# Mutations in a minibinder designed against a Streptomyces YqeB family protein

Target, a YqeB family protein from Streptomyces: MVIRLTDDGVVLTRKGRNQTFRHDAIATACRDGKHLLLLGHGGGELACEECDMDGGRLADAFTEHGYAWAAAGPHKGEFRRWVPDAPELPDAADAFLKARQVALEKKGRSGDDVRELRAELARLGVVVRDEKRRQYWRTCRQSDPA

Starting minibinder: QRRRRREEEAEALFEALMRMFRIFFRIYQEEDEESEEFFERAQARISEYFYENILPRIRRYPTSLAEALELLAELFRVFEAELEEYRRRQ

Modelled complex:
Amino acid sequence: MVIRLTDDGVVLTRKGRNQTFRHDAIATACRDGKHLLLLGHGGGELACEECDMDGGRLADAFTEHGYAWAAAGPHKGEFRRWVPDAPELPDAADAFLKARQVALEKKGRSGDDVRELRAELARLGVVVRDEKRRQYWRTCRQSDPA
Amino acid sequence: QRRRRREEEAEALFEALMRMFRIFFRIYQEEDEESEEFFERAQARISEYFYENILPRIRRYPTSLAEALELLAELFRVFEAELEEYRRRQ
């Protein structure tokens, strides 16, 4: 995965596919484990990509181009641990988190299902993160478009 | 007319929702012919429902959590009806 940082925006490239984000769409960037996160002004997750680069070097690169960087995600305290049949979630959303849990726990499934569901749920305003095989969730307004 | 913009947003929404269900089905699908046929039919029914019942009333991509989740729930009920039918035939 390749990251292009400019004063005008961020381009994330993975196997020839580009994701482009305007500078003004990005409220902050941060690191969560091995993932680089781009967060929107409404608290949405614009991107979550594996990145091998050192976190300090990432922070320096982003701040050099005028982006905000958070050492810890600014929405960390908003996450709740997902428990099946959570009364705060509509049945459909809960069903997709159940499916995502199955994908997290099964050997032989690619990480693509886990990553893709996280991305799609985030686009609807349900932001998910994982610690080992535990899912955590929060809600947000949908992010500004890239 | 704003018909072109609405069609583009409706198509983007359709693609996003169908991708969610495709992943959902891929996670649960068994490696047997009956399971594969069921999930293919379920995907087709969800797609058909979207075009017949959701597309005519869409004005823009949902911008609220409640709006987005209601569309997802509507399609999920279509899946549940298909699943119930499938189980009845077992």

All structures and binding outcomes described here were predicted by computation, and none was measured.

## Helix 1 and the target's helical surface

In step 1, the binder mutations p.Ala16Ser and p.Ile27Phe were together predicted to be very harmful. Ser16 formed a hydrogen bond with target Glu120, which alanine had only grazed. Phe27 kept target Ala99, Ala103 and Asp113 but traded Val102 for Arg100, while binder Phe24 lost target Ala95. The ring may have fitted poorly, although the two effects could not be separated.

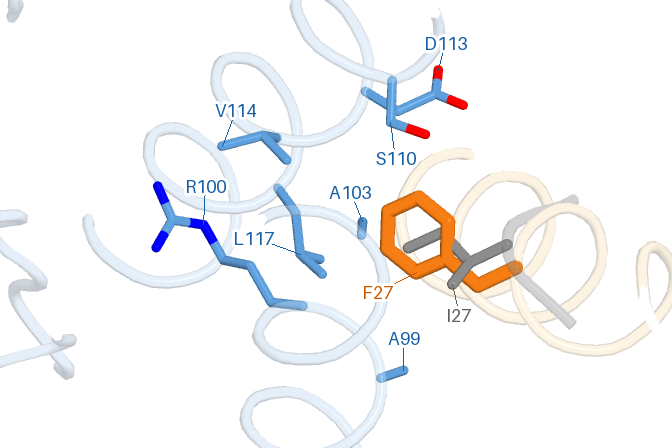
Binder p.Ile27Phe near target Ala99, Arg100, Ala103 and Asp113, with the old side chain gray, the new one orange and target residues blue. In every panel, a dashed line is a polar contact in that particular model; a bond that most other predictions lack is treated as absent in the text.

Step 2 combined p.Ala16Glu with p.Ala73Val and was predicted to be highly damaging. Glu16 formed a salt bridge with target Arg123 but lay near the like-charged Glu120, and Val73 pressed against target Asp91 and Ala92. The binder shifted, separating its Met20 from target Leu121 and its Phe21 from target Phe96. The new contacts apparently did not repay this lost hydrophobic packing.

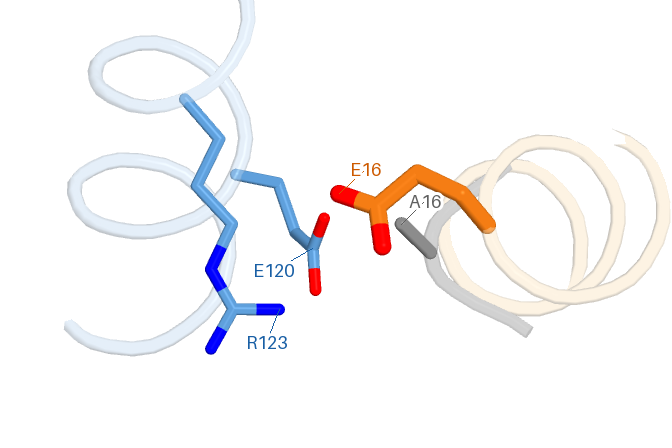
Binder p.Ala16Glu beside target Glu120 and Arg123.

The step 3 pair, p.Met20Gln and p.Pro62Gly, was predicted to be severely harmful, and no reliable bound arrangement emerged. In the parent, still the starting design, Met20 lay among target Phe96, Glu120, Leu121 and Leu124, and the Pro62 backbone hydrogen-bonded to target Gln142. A polar amide in a largely hydrophobic site or a more flexible binder loop could each have been responsible.

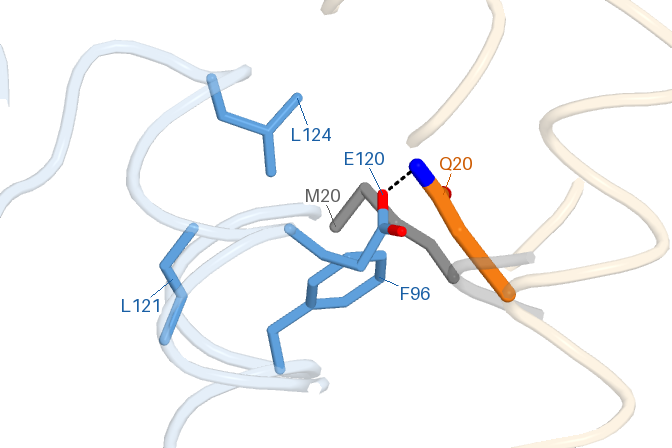
Binder p.Met20Gln with target Phe96, Glu120, Leu121 and Leu124.

In step 4, p.Phe24Ile alone was predicted to be strongly damaging. Isoleucine still touched target Phe96 and Ala99 but no longer reached Ala95. Farther away, binder Leu65 lost target Gly125 and Thr139, and binder Ala68 lost target Leu124. The broad ring probably filled this surface in a way that also helped seat helix 3.

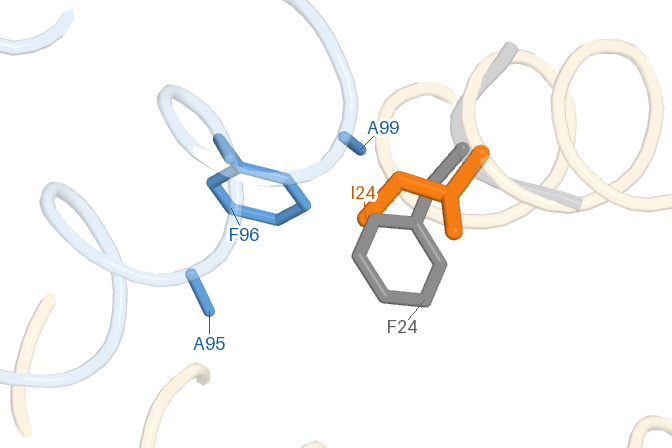
Binder p.Phe24Ile with target Ala95, Phe96 and Ala99.

## Positions facing the target's Ala92 to Glu116 stretch

Step 5 introduced p.Tyr28Asp and p.Phe76Ile, which were predicted to be very harmful and left the binder's placement uncertain. Tyr28 had rested against target Ala99 and hydrogen-bonded to its backbone, while Phe76 had covered target Ala92 and Ala95. Small alanines leave room for large side chains to lie close to a helix, so removing either ring may have mattered.

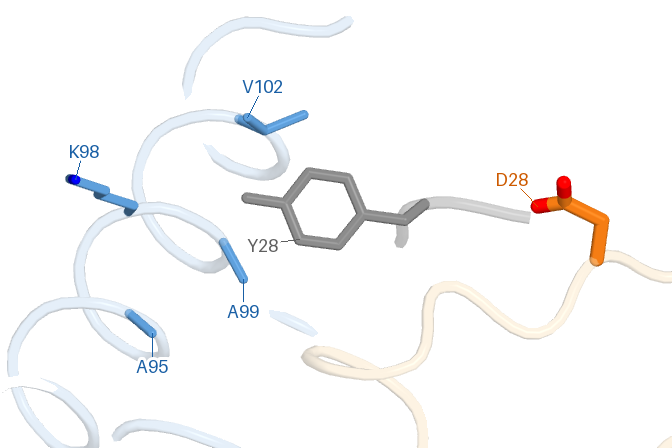
Binder p.Tyr28Asp, laid onto the parent's pose, with target Ala95, Lys98, Ala99 and Val102.

For p.Ile27Thr in step 6, the prediction was highly damaging. Threonine kept target Val102 and Ala103, hydrogen-bonded to Asp113 and, through its backbone, bonded to Lys106, but it lost Ala99. Nonpolar bulk therefore seemed more valuable here than added hydrogen bonds.

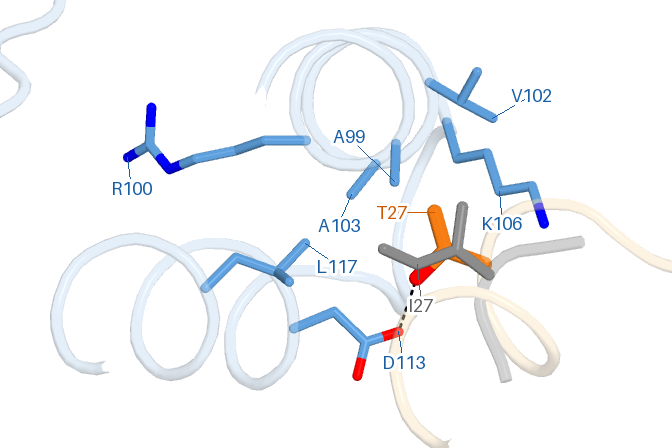
Binder p.Ile27Thr with target Ala99, Val102, Ala103, Lys106 and Asp113.

The step 7 mutation, p.Arg26Lys, was predicted to be harmless, with no clear gain, and was not kept. Arginine had formed salt bridges with target Asp113 and Glu116, whereas lysine engaged only Asp113. The Glu116 bridge appeared dispensable.

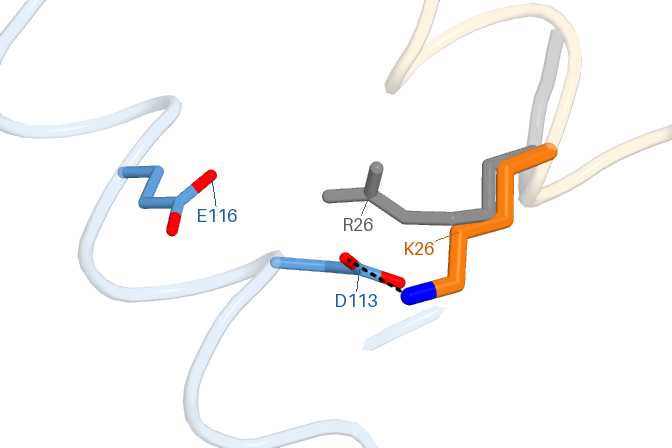
Binder p.Arg26Lys with target Asp113 and Glu116.

In step 8, p.Phe76Trp was predicted to be harmful. Tryptophan touched target Ala92 and Ala95 just as phenylalanine had, while contact with target Leu124 passed from binder Ala68 to binder Leu17. The larger ring may have nudged the helices, but the contacts did not clearly explain the loss.

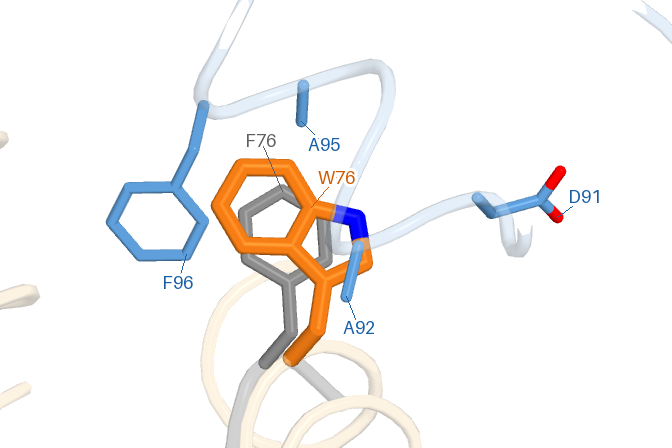
Binder p.Phe76Trp with target Asp91, Ala92, Ala95 and Phe96.

## Helix 1 side chains and the loop before helix 3

In step 9, p.Ala16Arg was predicted to be helpful, and this variant became the parent. Arginine lay against target Arg123 despite their shared charge. Binder Leu17 and Leu65 gained target Leu124, and Leu65 also reached Gln142, although Leu65 lost Thr139 and binder Ala68 lost Leu124. The benefit may have come from the longer side chain's reach and this repacking, since charge alone argued against it.

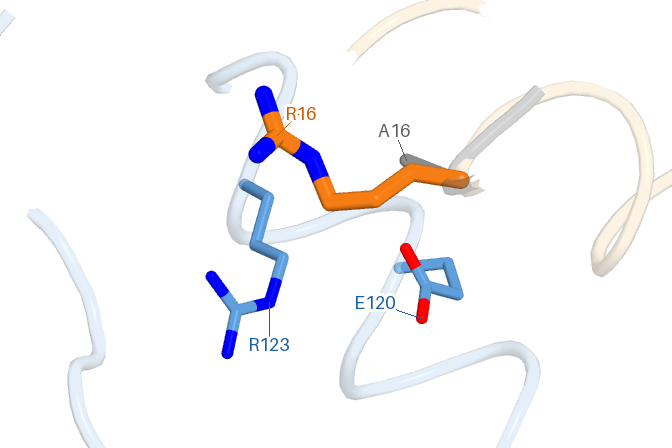
Binder p.Ala16Arg with target Glu120 and Arg123.

Step 10 tested p.Thr63Asp, which was predicted to be damaging. Neither residue made lasting contact with the target from this loop position, yet binder Leu17 lost target Leu124 and binder Phe24 lost target Ala95. Any effect was presumably indirect, perhaps through the shape of the loop.

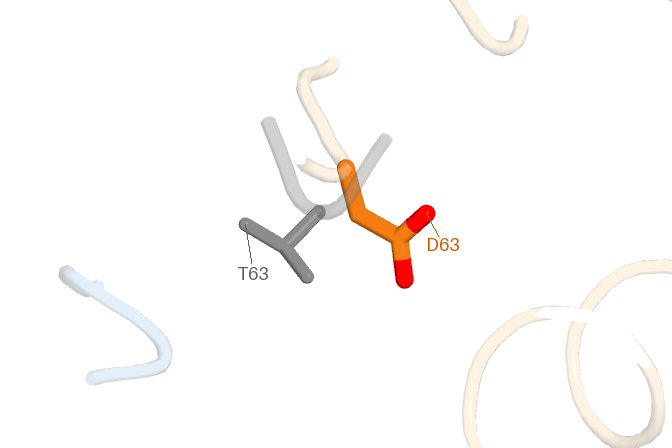
Binder p.Thr63Asp, with no target residue close enough to be drawn.

The p.Phe21Tyr mutation of step 11 was predicted to be severely harmful. Phenylalanine had touched target Phe96, but tyrosine found no stable partner, and the binder moved. Binder Met20 lost target Leu121 and Leu124, while binder Glu30 gained a salt bridge with target Lys106. The added hydroxyl probably could not be accommodated in the original nonpolar packing.

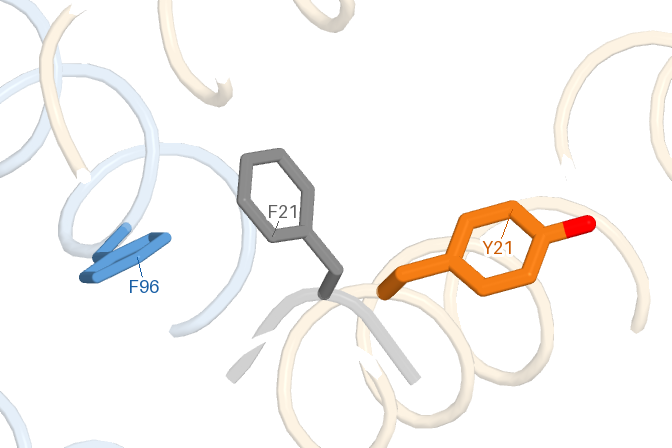
Binder p.Phe21Tyr near target Phe96.

In step 12, p.Leu17Ile was predicted to be tolerated, ranking about level with the parent, which was retained. Isoleucine gave up leucine's contact with target Leu124, suggesting that this contact contributed little.

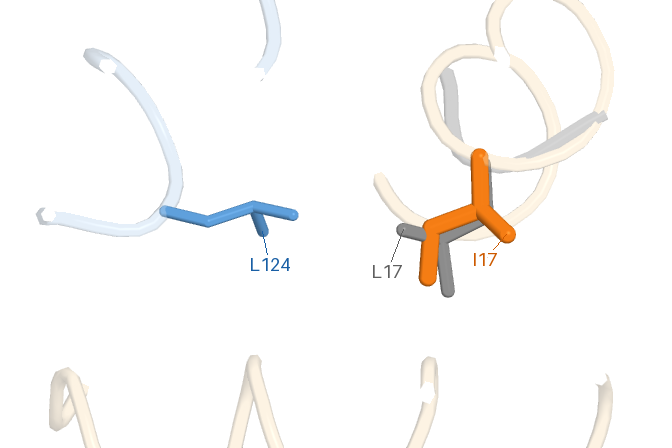
Binder p.Leu17Ile near target Leu124.

Together, p.Ile23Val and p.Ile27Val were predicted to be very damaging in step 13. Val23 kept target Asp113, Glu116 and Leu117. Val27 kept its backbone hydrogen bond to target Lys106 but lost Ala103, and binder Leu65 lost target Leu124. Shorter side chains may have underfilled the interface, consistent with step 6, though neither mutation was tested alone.

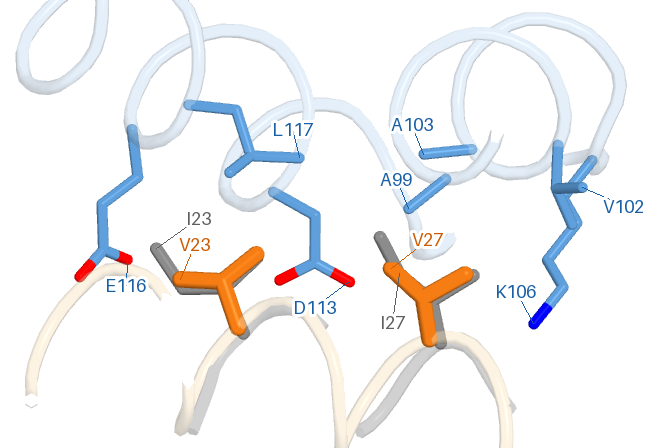
Binder p.Ile23Val and p.Ile27Val with target Ala99, Val102, Ala103, Asp113, Glu116 and Leu117.

## The target's C-terminal loop and nearby charged residues

Step 14 paired p.Leu17Ile with p.Leu65Arg, was predicted to be advantageous and supplied the new parent. Ile17 again left target Leu124. Arg65 lost leucine's contact with target Cys140 but kept Leu124, Gly125 and Gln142. It added a salt bridge with target Asp144, a hydrogen bond to the Arg141 backbone, and backbone-to-backbone bonds with Gln142 and Asp144. Binder Arg16 and the Thr63 backbone also bonded to the backbone of target Ala146, and binder Pro62 met target Pro145.

Because p.Leu17Ile alone had been neutral, the gain most likely came from p.Leu65Arg. Its long stem and polar tip appeared able to cover the hydrophobic site while securing the target's loop.

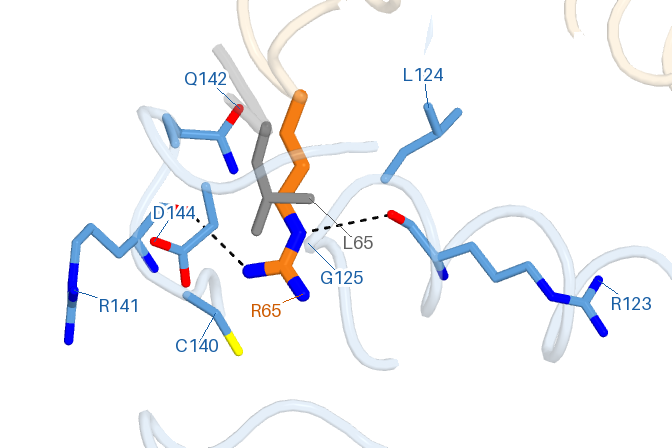
Binder p.Leu65Arg with target Leu124, Gly125, Cys140, Arg141, Gln142 and Asp144.

In step 15, p.Arg26Tyr was predicted to be harmless but no improvement, and it was not carried forward. Tyrosine lay against target Asp113 without the salt bridges to Asp113 and Glu116. With step 7, this suggested that the position did not need a positive charge.

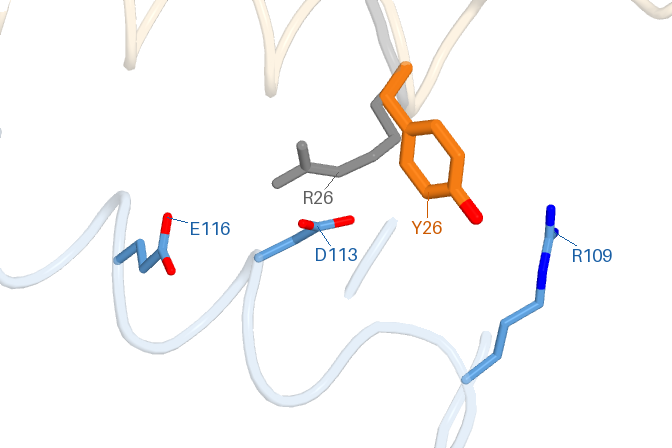
Binder p.Arg26Tyr with target Arg109, Asp113 and Glu116.

For p.Arg65Lys in step 16, the prediction was again neutral, so arginine stayed. Lysine lacked the salt bridge with target Asp144 but preserved the backbone pairing with Gln142 and Asp144 and the contacts with Leu124 and Gly125. It also hydrogen-bonded to the backbones of target Arg123 and Pro145. Length and backbone bonding thus seemed to matter more than the particular salt bridge.

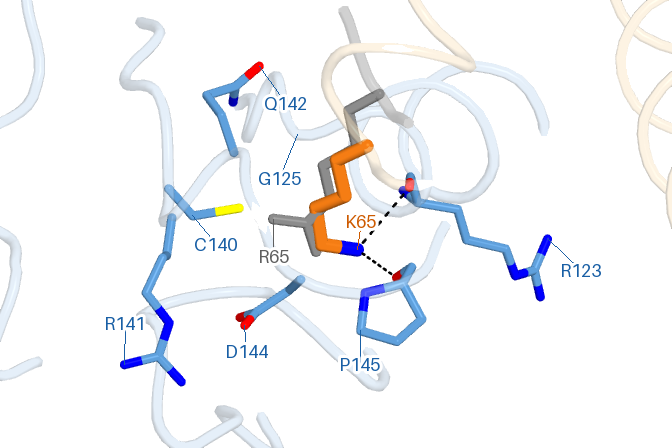
Binder p.Arg65Lys with target Arg123, Gly125, Gln142, Asp144 and Pro145.

Step 17 introduced p.Arg16His, which was predicted to be tolerated without benefit and left the parent in place. Histidine gave up the bond to target Ala146, instead hydrogen-bonding to target Glu120 and touching Arg123 and Leu124. One set of contacts apparently compensated for the other.

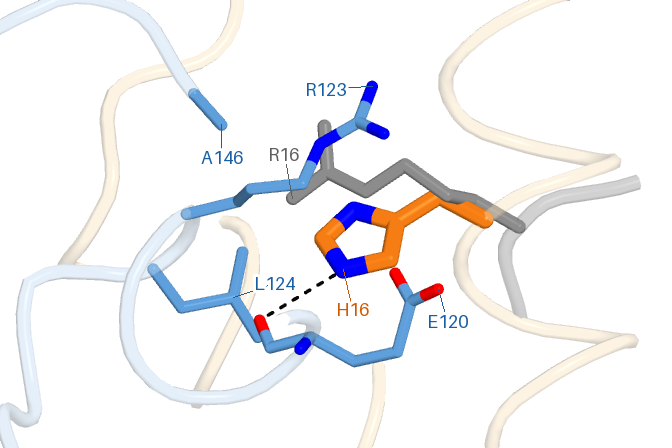
Binder p.Arg16His with target Glu120, Arg123, Leu124 and Ala146.

## Final design and target preferences

The best design came from step 14 and carried p.Ala16Arg, p.Leu17Ile and p.Leu65Arg. It was predicted to bind far better than the starting design, with a confidently modelled interface.

Final sequence: QRRRRREEEAEALFERIMRMFRIFFRIYQEEDEESEEFFERAQARISEYFYENILPRIRRYPTSRAEALELLAELFRVFEAELEEYRRRQ

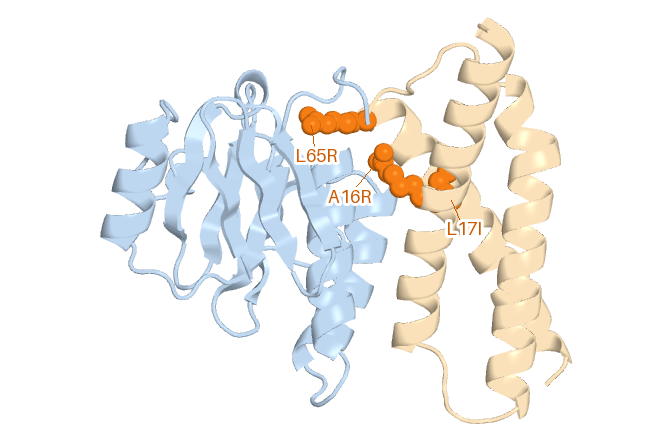
The final complex, with the target pale blue, the binder pale orange and side chains that differ from the start shown as orange spheres.

The predictions favored closely fitted hydrophobic side chains against the target's helices. Binder Phe21 and Phe24 near target Phe96, and Ile27 against target Ala99, Val102 and Ala103, were each highly sensitive to a single mutation. Phenylalanine was also preferred to tryptophan at binder position 76, over target Ala92 and Ala95. Binder Met20, Ile23 and Tyr28 looked worth keeping, although they were changed only in pairs.

At the target's C-terminal loop, the predictions favored a long, basic side chain at binder position 65, either arginine or lysine, together with backbone pairing to target Gln142 and Asp144. Binder position 16 did better with arginine than alanine and later accepted histidine, while positions 17 and 26 tolerated the replacements tried.

The predictions argued against aspartate at binder position 63 and against shrinking the hydrophobic anchors or adding polar groups to them. New hydrogen bonds and salt bridges did not rescue designs that lost packing on the target's helices.